# What a CheW surface asks of an antibody: lessons from CDR-H2 and CDR-H3

The target is the chemotaxis protein CheW from a Spirochaetota bacterium: MSQRINSATIEKEENLKQIIGFKIKDEEYGLEILKVNEVIRIKEITKLPKAPDFVKGVINLRGDVIPIIDLREKFGIPGDKYSETKRVIIVEVEGRSMGIIVDSVSHVIRIAESQIDTSPFLGGISKEYISGVIKFDERLIVLLNIDKILTTEEKIEMDKIQYSNTKN

The starting binder is an antibody Fv, with VH and VL each numbered sequentially from its own first residue: VH: QVQLVQSGAEVKKPGSSVKVSCKASGGTFIDLAISWVRQAPGQGLEWMGRIVIIYGFINYAQKFQGRVTITADESTSTAYMELSSLRSEDTAVYYCASSSRDYTLGPGPFDIWGQGTMVTVSS VL: DIQMTQSPSSLSASVGDRVTITCRASQGKYSYVAWYQQKPGKAPKLLIYDASKLQTGVPSRFSGSGSGTDFTFTISSLQPEDIATYYCQQSNLQLYTFGGGTKVEIK

Computed backbone of the complex, before any changes:
């Protein structure tokens, strides 16, 4: 009889995560796709006075004011030149919408939780916003925990930005 | 102007599968996100799922998870929707739909629709 | 998945009347709401996107408003050609949901 009908095979398929990959300079990162609302082309960003350096400003997305975060600034990565491959990934974090500028977006991959290596920082300092590392084909993808990208203080600053622009 | 043209009507028996095609023309196929929407006779619209072709991102409505498979073939500029384990209540018109908006991946409104494909499931 | 409650399910009105249709989403913010018109035997036609923006070529008697979870579609002066079924739609986190539809007839 076929062993492919047993429940073990079905459970494997039901546990796959969809990860959208993206690049910042030469490094590839990933996010769980369920945290992503959409991916858009970069739009003209309205700068805000006195915003933290990692905040590029805001955009108007269908009448909503969306703050835009620069992960290059957050990660200390130089090089901020226009490219047609640049995208903004719109995510939700604790009920907040925000946009993340990335250099390019890759194909979605489907991986099991067991494929996420949480040990790659043995002997080093791990960061709260890194969930682990995925090896997929010849690619090494740093999986981000989007809920941890901003510190508590930074989240408070983002709330101030969105509150003061709500009526626009 | 992007146009969507679907395959012809089908009559199927319960328990079988149907695969409906949606061929795109008049634009750049890889830039499209193709959704599938069905409508049973006298009933409302039901979103079934979407493929964002450039990224291979596929998402399904919970109701259809496990029975629907959406794919795309770049070489023929054609998206497909396959529904398995058909029942009589799957009798419906099946539409593919997309957006003409400038967003590459955004969940844009559906202003581009295929003509619909009637699928009849009967014994 | 998001639930969309559209009301009424049908209505009958005279030419020139103001017609109002509502949708309530079970959750969501940042108004990715659209309104569609569908005539028998035809694919739906987009009228309103982003809750309040009029699609190109759509008469100005059609309008939309709302935010958060509550949305309204209005025909300011009903015309004979407006006999159709109207649907709202919301999207959030890559999911789309249609309302149940509102059949509009002329008395």
């Amino acid at each position: 009889m076929s062993q492919r009908i047993n429940s073990a095979t079905i459970e494997k398929e039901e546990n796959l995560k969809q990860i959208i990959g993206f690049k910042i300079k030469d490094e590839e990162y990933g996010l769980e796709i369920l945290k992503v609302n959409e991916v858009i082309r970069i739009k003209e960003i309205t700068k805000l006075p006195k915003a933290p350096d990692f905040v590029k400003g805001v955009i108007n997305l269908r009448g909503d004011v969306i703050p835009i975060i620069d992960l290059r600034e957050k990660f200390g990565i130089p090089g901020d030149k226009y490219s047609e491959t640049k995208r903004v990934i719109i995510v939700e974090v604790e009920g907040r919408s925000m946009g993340i500028i990335v250099d390019s977006v890759s194909h979605v991959i489907r991986i099991a939780e067991s494929q996420i290596d949480t040990s790659p920082f043995l002997g080093g300092i791990s960061k709260e916003y890194i969930s682990g590392v995925i090896k997929f084909d010849e690619r090494l993808i740093v999986l981000l925990n989007i809920d941890k990208i901003l510190t508590t203080e930074e989240k408070i600053e983002m709330d101030k930005i969105q509150y003061s622009n709500t009526k626009n | 102007q992007v146009q969507l043209v679907q395959s012809g009507a089908e009559v199927k028996k319960p328990g079988s599968s149907v695969k409906v095609s949606c061929k795109a023309s008049g634009g750049t196929f890889i830039d499209l996100a193709i959704s599938w929407v069905r409508q049973a006779p006298g009933q409302g619209l039901e979103w079934m799922g979407r493929i964002v072709i450039i990224y291979g991102f596929i998402n399904y409505a919970q109701k259809f998870q496990g029975r629907v498979t959406i794919t795309a073939d770049e070489s023929t500029s054609t998206a497909y929707m396959e529904l398995s384990s058909l029942r009589s209540e799957d009798t419906a018109v099946y539409y593919c739909a997309s957006s003409s908006r400038d967003y590459t991946l955004g969940p844009g409104p559906f202003d581009i629709w295929g003509q619909g494909t009637m699928v009849t499931v009967s014994s | 998945d998001i639930q969309m409650t559209q009301s009424p399910s049908s209505l009958s009105a005279s030419v020139g009347d103001r017609v109002t249709i509502t949708c309530r989403a079970s959750q969501g913010k940042y108004s990715y709401v659209a309104w569609y018109q569908q005539k028998p035997g035809k694919a739906p036609k987009l009228l309103i996107y982003d809750a309040s923006k009029l699609q190109t070529g759509v008469p100005s008697r059609f309008s939309g408003s709302g935010s958060g979870t509550d949305f309204t579609f209005t025909i300011s002066s009903l015309q004979p050609e407006d006999i159709a079924t109207y649907y709202c739609q919301q999207s959030n986190l890559q999911l789309y949901t249609f309302g149940g539809g509102t059949k509009v007839e002329i008395k």

Structures and outcomes alike are computed, not measured: each effect comes from comparing how a structure prediction model rated the interfaces, and whether any of these designs really binds is unknown.

## CDR-H2, CDR-H3 and CDR-L1 across the surface

The first mutant changed VH phenylalanine 57 to arginine. Phe57 sits in CDR-H2, where its ring lay against the target's Ile33 and Val108. Edited this way, the binder was predicted to bind the target far less strongly, so the starting design remained the running best. The model could not place Arg57 against the target with any confidence. A likely reason is that a charged side chain is a poor substitute for an aromatic one beside two hydrophobic residues.

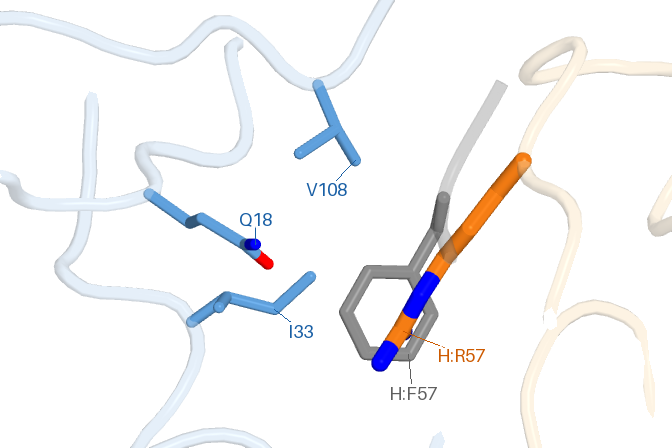
VH phenylalanine 57 to arginine, with the old side chain in gray, the new one in orange, and the target's Gln18, Ile33 and Val108 in blue. Only one of the repeated predictions is pictured each time, with dashes for its possible hydrogen bonds; the text follows the consensus of the predictions, so the two can differ.

The second mutant carried VH leucine 105 to phenylalanine, in CDR-H3. Leu105 packed against the target's Val39 and shared a backbone-to-backbone hydrogen bond with it. With phenylalanine there, the running best was predicted to be matched as a binder of the target, and it was kept. Phe105 held the backbone bond and spread its contacts to Ile33 and Glu38 as well as Val39. The contacts alone don't explain why this wider reach brought no predicted gain.

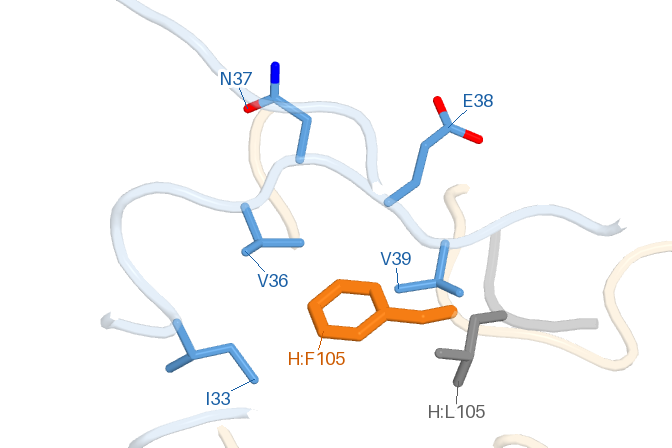
VH leucine 105 to phenylalanine, with the target's Ile33, Val36, Asn37, Glu38 and Val39.

Next came VL tyrosine 32 to arginine, in CDR-L1. Tyr32 made hydrogen bonds to the target's Glu38 and Arg62 and also packed against Arg62. With this replacement, the binder likely ranked alongside the running best, which stayed in place. Arg32 formed a salt bridge with Glu38 and still lay against Arg62, now with two positive charges close together. The attraction to one residue may have been offset by repulsion from the other.

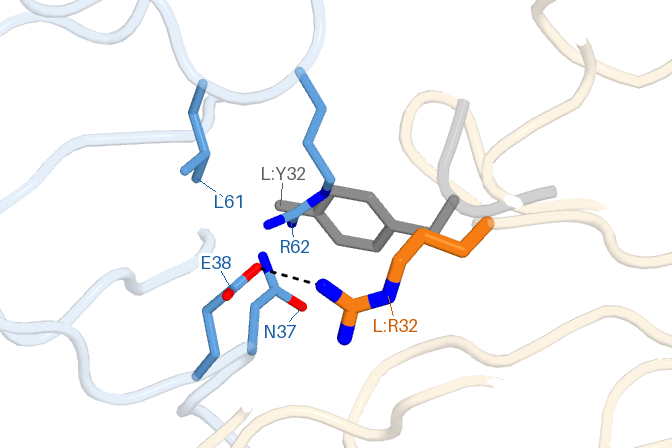
VL tyrosine 32 to arginine, with the target's Asn37, Glu38, Leu61 and Arg62.

Another CDR-H3 mutant changed VH tyrosine 103 to proline. In the running best's pose, Tyr103 made only marginal contact with the target's Ile40, Lys43 and Arg62. The binding call was unchanged relative to the running best, again only a prediction, and the edit was not carried forward. Pro103 had no steady contact with the target, the pose shifted, and VL Tyr32 lost its hydrogen bond to Glu38. The small effect may reflect how little Tyr103 was contributing in that pose.

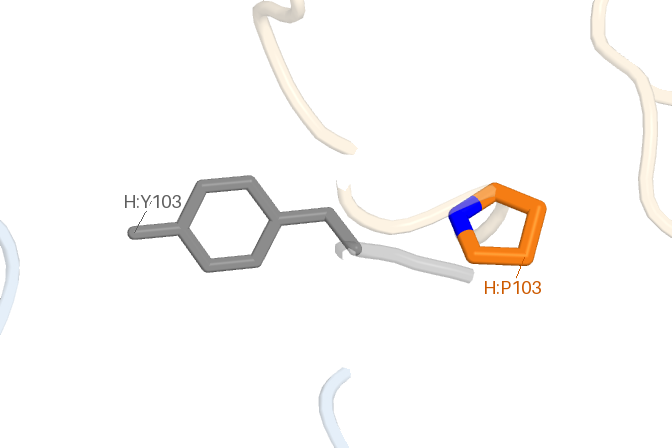
VH tyrosine 103 to proline, with the old binder laid onto the new pose and no target residue close enough to be drawn.

In CDR-H2, the next replacement was VH glycine 56 to tyrosine. Gly56 has no side chain to offer; its backbone made a hydrogen bond to the target's Arg110. Predicted binding held at about the same level, and the running best was unchanged. Tyr56 kept that backbone bond, but its large ring added no listed contact of its own. Over on VL, Tyr30 lost its packing against Asp64, Tyr32 its hydrogen bond to Glu38, and Leu93 its packing against Asn37. Why those losses cost so little is not clear from the contacts.

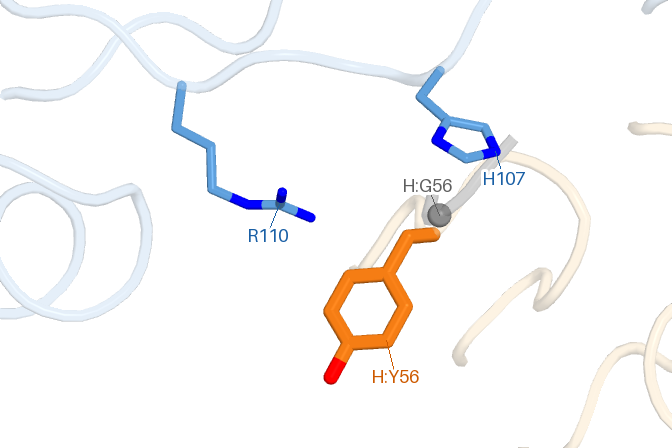
VH glycine 56 to tyrosine, with the target's His107 and Arg110.

## The tip of CDR-H3

The next mutant returned to position 105, this time changing VH leucine 105 to methionine. As before, Leu105 packed against the target's Val39 and paired with it through the backbone. Edited to methionine, the binder was predicted to bind the target more strongly, and it became the new running best. Met105 kept the backbone bond and touched Ile20 and Ile33 as well as Val39. Its long, flexible, hydrophobic side chain may suit this patch, though Phe105 had also reached Ile33 without a predicted gain, so extra contact cannot be the whole story.

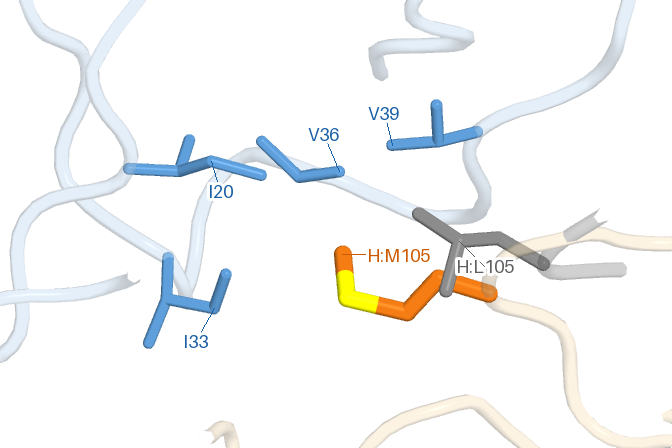
VH leucine 105 to methionine, with the target's Ile20, Ile33, Val36 and Val39.

With Met105 in place, VH proline 107 was changed to leucine. Pro107 lies two residues further along CDR-H3 and only grazed the target's Glu38. Had this edit gone ahead, the running best would have been by far the better predicted binder of the target, so it was retained. Leu107 packed more fully against Glu38, and other contacts appeared: VH Thr104 with Val39, Met105 with Glu38, and the side chain of VL Gln94 with the backbone of Ile33. But Met105 lost its backbone bond with Val39. That loss may have mattered more than the added packing.

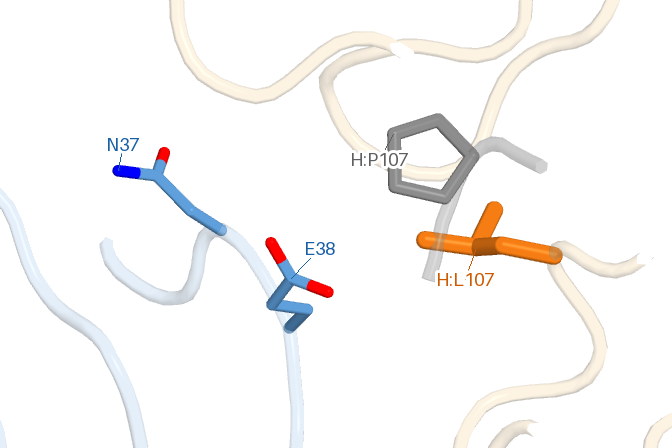
VH proline 107 to leucine, with the target's Asn37 and Glu38.

Next door, VH glycine 106 was changed to aspartate. Gly106, too, made only slight contact with the target's Glu38. With this replacement, the binder likely ranked far below the running best, which was kept. Asp106 was pressed against Glu38, placing two negative charges side by side, and repulsion between them is a plausible cause. The pose also shifted: VH Asp102 lost a salt bridge with Arg41, while VL Gln94 gained a hydrogen bond to the backbone of Ile33.

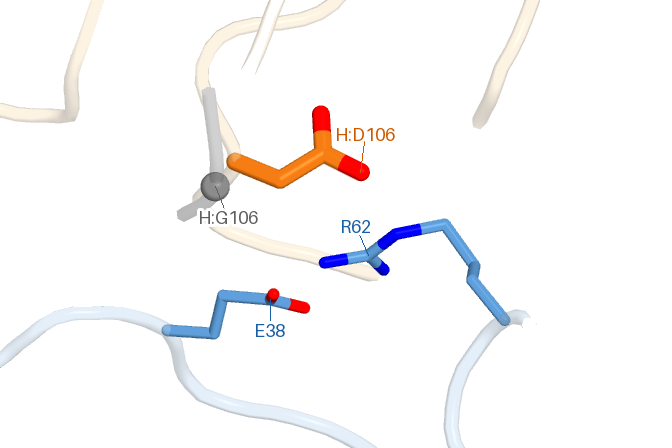
VH glycine 106 to aspartate, with the target's Glu38 and Arg62.

## The center of CDR-H2

Attention moved to VH tyrosine 55, changed to isoleucine. Tyr55 packed against the target's Val39 and Val105 and formed a backbone-to-backbone hydrogen bond with Val108. The predicted binding call was improved relative to the running best, and Ile55 was carried forward alongside Met105. Ile55 kept the backbone bond and packed against Ile20, Val105, Ser106 and Val108. The pose shifted, bringing a salt bridge between VH Asp31 and Arg87 and packing of VH Ile54 against Val105. A compact aliphatic side chain probably suits this largely hydrophobic patch, although the shift may have contributed as well.

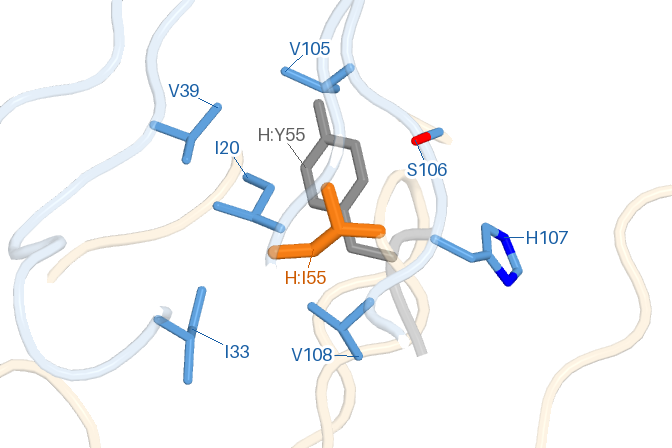
VH tyrosine 55 to isoleucine, with the target's Ile20, Ile33, Val39, Val105, Ser106, His107 and Val108.

The same position was then changed from VH isoleucine 55 to glycine. This put at stake the packing against the target's Ile20, Val105, Ser106 and Val108, along with the backbone bond to Val108. Predicted binding worsened greatly, and Ile55 stayed. The model found no reliable placement for Gly55 against the target. Removing the side chain took away all its hydrophobic contact, which probably explains much of the loss.

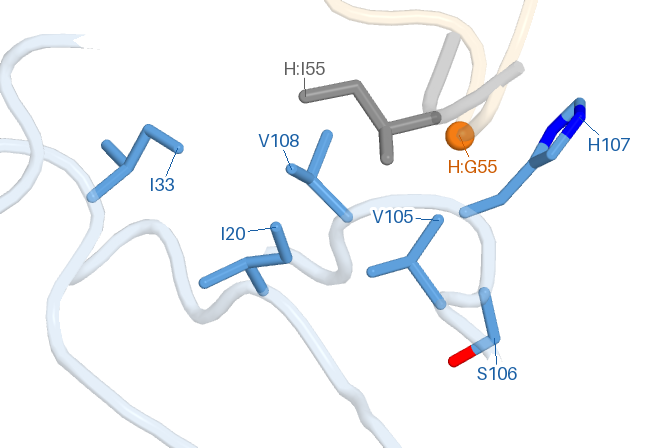
VH isoleucine 55 to glycine, with the variant laid onto the earlier design's pose and the target's Ile20, Ile33, Val105, Ser106, His107 and Val108.

VH phenylalanine 57 was tested again, now as aspartate. In the running best, Phe57 packed against the target's Gln18, Ile33 and Val108. Edited to aspartate, the binder was predicted to bind far less strongly, and the running best stood. Asp57 kept contact with Ile33 alone. Arginine had also fared badly here, so charge of either sign appears ill suited to a spot filled by an aromatic ring.

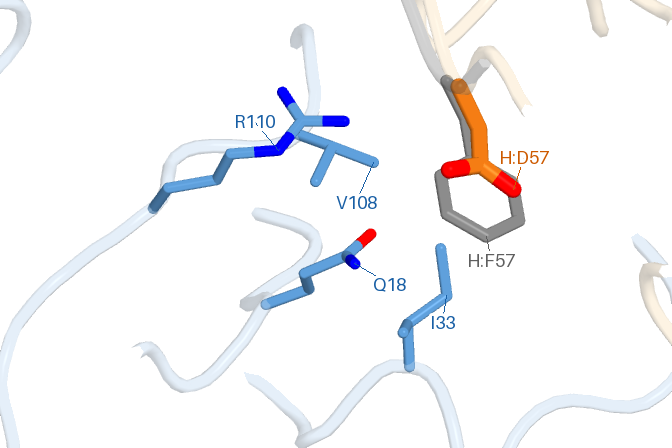
VH phenylalanine 57 to aspartate, with the target's Gln18, Ile33, Val108 and Arg110.

A subtler mutant changed VH isoleucine 55 to valine, testing the same packing against the target's Ile20, Val105, Ser106 and Val108. The running best was predicted to remain the better binder of the target, by a plain margin rather than a large one, and it was kept. Val55 preserved the backbone bond with Val108 and most of the packing but lost touch with Ser106. Being slightly smaller, valine probably filled the space less well.

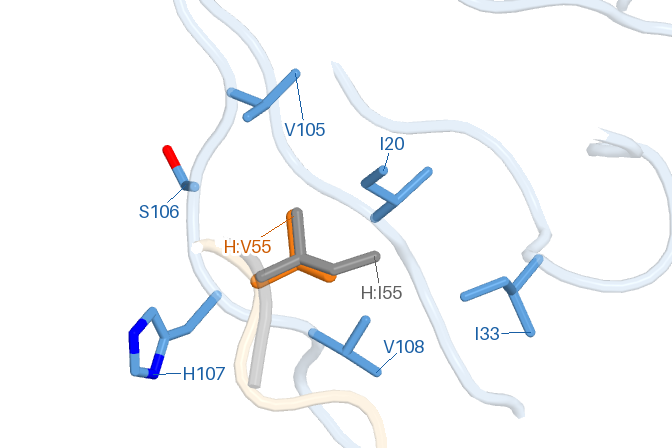
VH isoleucine 55 to valine, with the target's Ile20, Ile33, Val105, Ser106, His107 and Val108.

## Where CDR-H3 and CDR-H2 meet the strands

In CDR-H3, VH threonine 104 was changed to isoleucine. Thr104 packed against the target's Val39 and shared a backbone-to-backbone hydrogen bond with it. With isoleucine there, the binder likely ranked above the running best, and it took over that role, now carrying Ile104, Met105 and Ile55. Ile104 kept the backbone bond and extended its packing from Val39 to Ile40, Arg41 and Arg87. A larger, more hydrophobic side chain probably covers this stretch better than threonine.

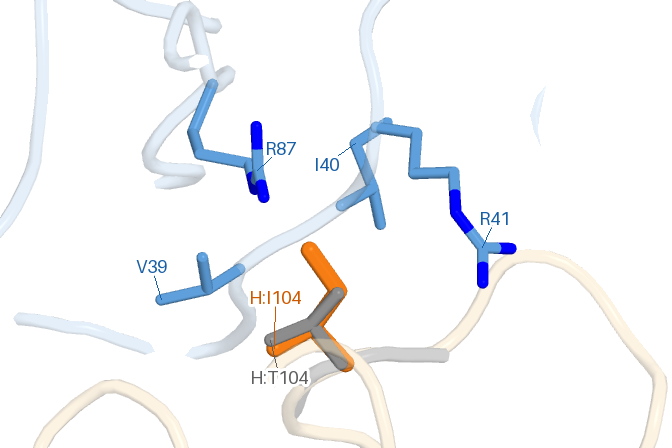
VH threonine 104 to isoleucine, with the target's Val39, Ile40, Arg41 and Arg87.

Then VH isoleucine 54, in CDR-H2, was changed to valine. Ile54 packed against the target's Arg87 and Val105. The predicted binding call was greatly weakened relative to the running best, which was retained. Val54 had only a faint contact with His107, and the pose shifted. VH Asp31 lost its packing against Arg41, Ile55 its contact with Ser106, and Tyr103 its hydrogen bond to Arg62; the side chain of VL Gln94 gained hydrogen bonds to the backbones of Ile33 and Val36. The shorter side chain may no longer have reached its old partners, though so large an effect probably also involves the shift.

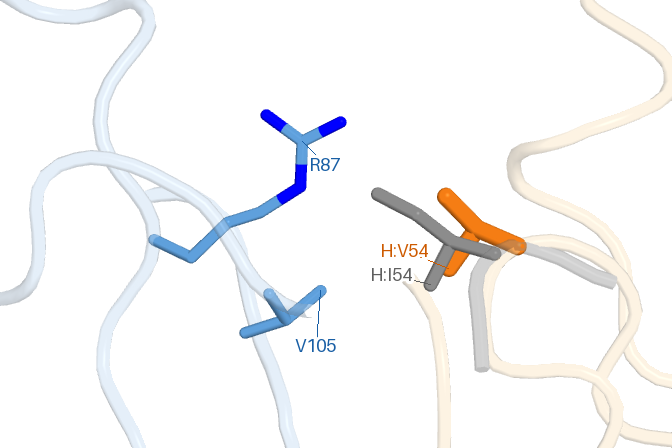
VH isoleucine 54 to valine, with the target's Arg87 and Val105.

Position 105 came up once more, with VH methionine 105 changed to tyrosine. In this running best, Met105 packed against the target's Val39 and kept its backbone bond there. Predicted binding held, neither clearly better nor worse, so methionine stayed. Tyr105 preserved the backbone bond and added packing against Ile33, Val36 and Glu38, while VH Tyr103 gained contact with Glu38. In exchange, Ile104 lost its packing against Arg87 and Pro107 its packing against Arg62. The gains and losses may simply have balanced.

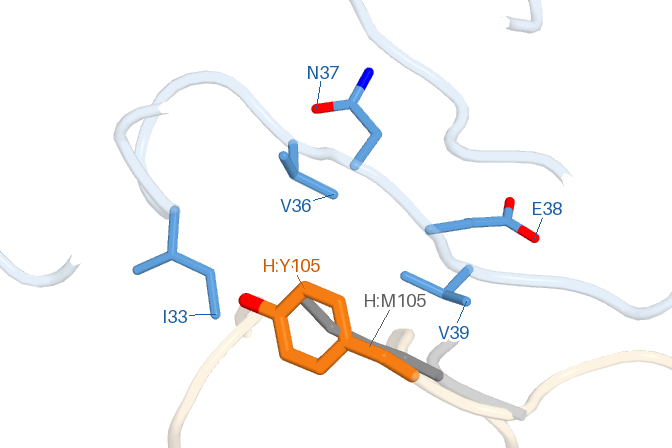
VH methionine 105 to tyrosine, with the target's Ile33, Val36, Asn37, Glu38 and Val39.

At the start of this stretch of CDR-H3, VH aspartate 102 was changed to lysine. Asp102 lay at the edge of contact with the target's Ile40, Arg41 and Lys43. Edited to lysine, the binder was predicted to bind the target far less strongly, and the running best was unchanged. Lys102 gained a backbone-to-backbone hydrogen bond with Arg41, while VH Asp31 lost its packing against that residue. Swapping a negative charge for a positive one near Arg41 and Lys43 probably introduced repulsion that the new bond did not offset.

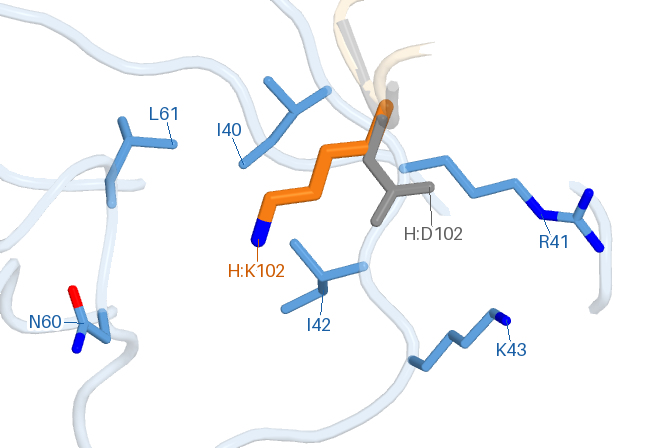
VH aspartate 102 to lysine, with the target's Ile40, Arg41, Ile42, Lys43, Asn60 and Leu61.

One more mutant changed VH methionine 105 to isoleucine, at the same contact with the target's Val39. Had it gone ahead, the running best would have been by far the better predicted binder, so methionine was kept. Ile105 still packed against Val39 but lost the backbone bond. The pose shifted, Ile55 lost its contact with Ser106, and Ile104 lost its packing against Arg41 and Arg87. Hydrophobicity alone was evidently not enough for the model here; the lost backbone bond may be part of the reason.

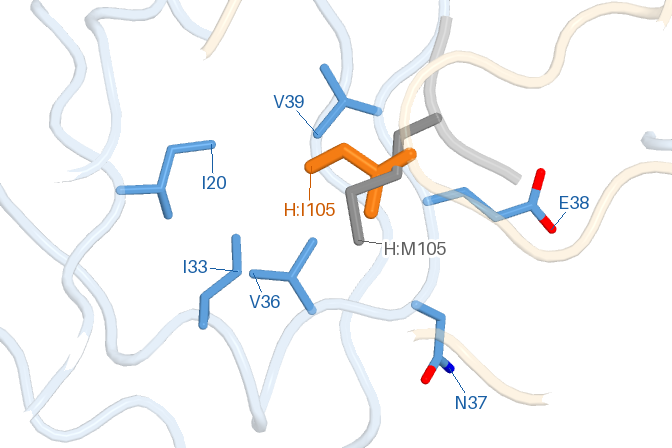
VH methionine 105 to isoleucine, with the target's Ile20, Ile33, Val36, Asn37, Glu38 and Val39.

## The design that came out on top

The overall best carried three VH replacements: tyrosine 55 to isoleucine, threonine 104 to isoleucine and leucine 105 to methionine. It was predicted to bind far better than the starting design, and its modelled interface was a confident one: VH: QVQLVQSGAEVKKPGSSVKVSCKASGGTFIDLAISWVRQAPGQGLEWMGRIVIIIGFINYAQKFQGRVTITADESTSTAYMELSSLRSEDTAVYYCASSSRDYIMGPGPFDIWGQGTMVTVSS VL: DIQMTQSPSSLSASVGDRVTITCRASQGKYSYVAWYQQKPGKAPKLLIYDASKLQTGVPSRFSGSGSGTDFTFTISSLQPEDIATYYCQQSNLQLYTFGGGTKVEIK

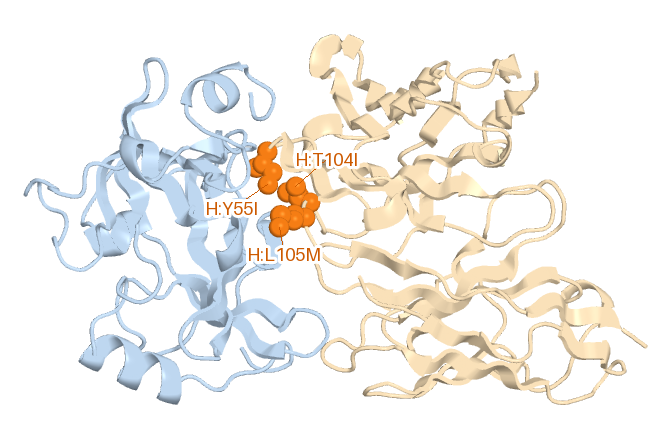
The whole final complex, with the target in pale blue, the binder in pale orange, and the side chains that differ from the start as orange spheres.

## What this target wants from a binder

The predictions favor a VH-led interface built on hydrophobic side chains. In CDR-H2, they favor isoleucine at 54 and 55, against the target's Val105 and its neighbors. Even valine was predicted to cost binding at both positions, and glycine at 55 cost far more. Position 57 favors phenylalanine near Gln18, Ile33 and Val108; both charged replacements fared far worse, while other hydrophobic residues there remain untested.

In CDR-H3, the predictions favor isoleucine at 104 and methionine at 105, with both backbones bonded to Val39. Position 105 tolerated aromatic residues without a predicted gain, but isoleucine was strongly disfavored. Gly106 and Pro107 are best left alone on this evidence, though each was tested with only one replacement.

Charge needs matching to its surroundings. Acidic residues suit the area around Arg41 and Arg87, where the final model shows VH Asp31 in salt bridges with both, and lysine at 102 was predicted to do harm. A negative charge beside Glu38 is best avoided. On VL, Tyr32 contacts Arg62, but arginine did about as well there, so that position looks more forgiving.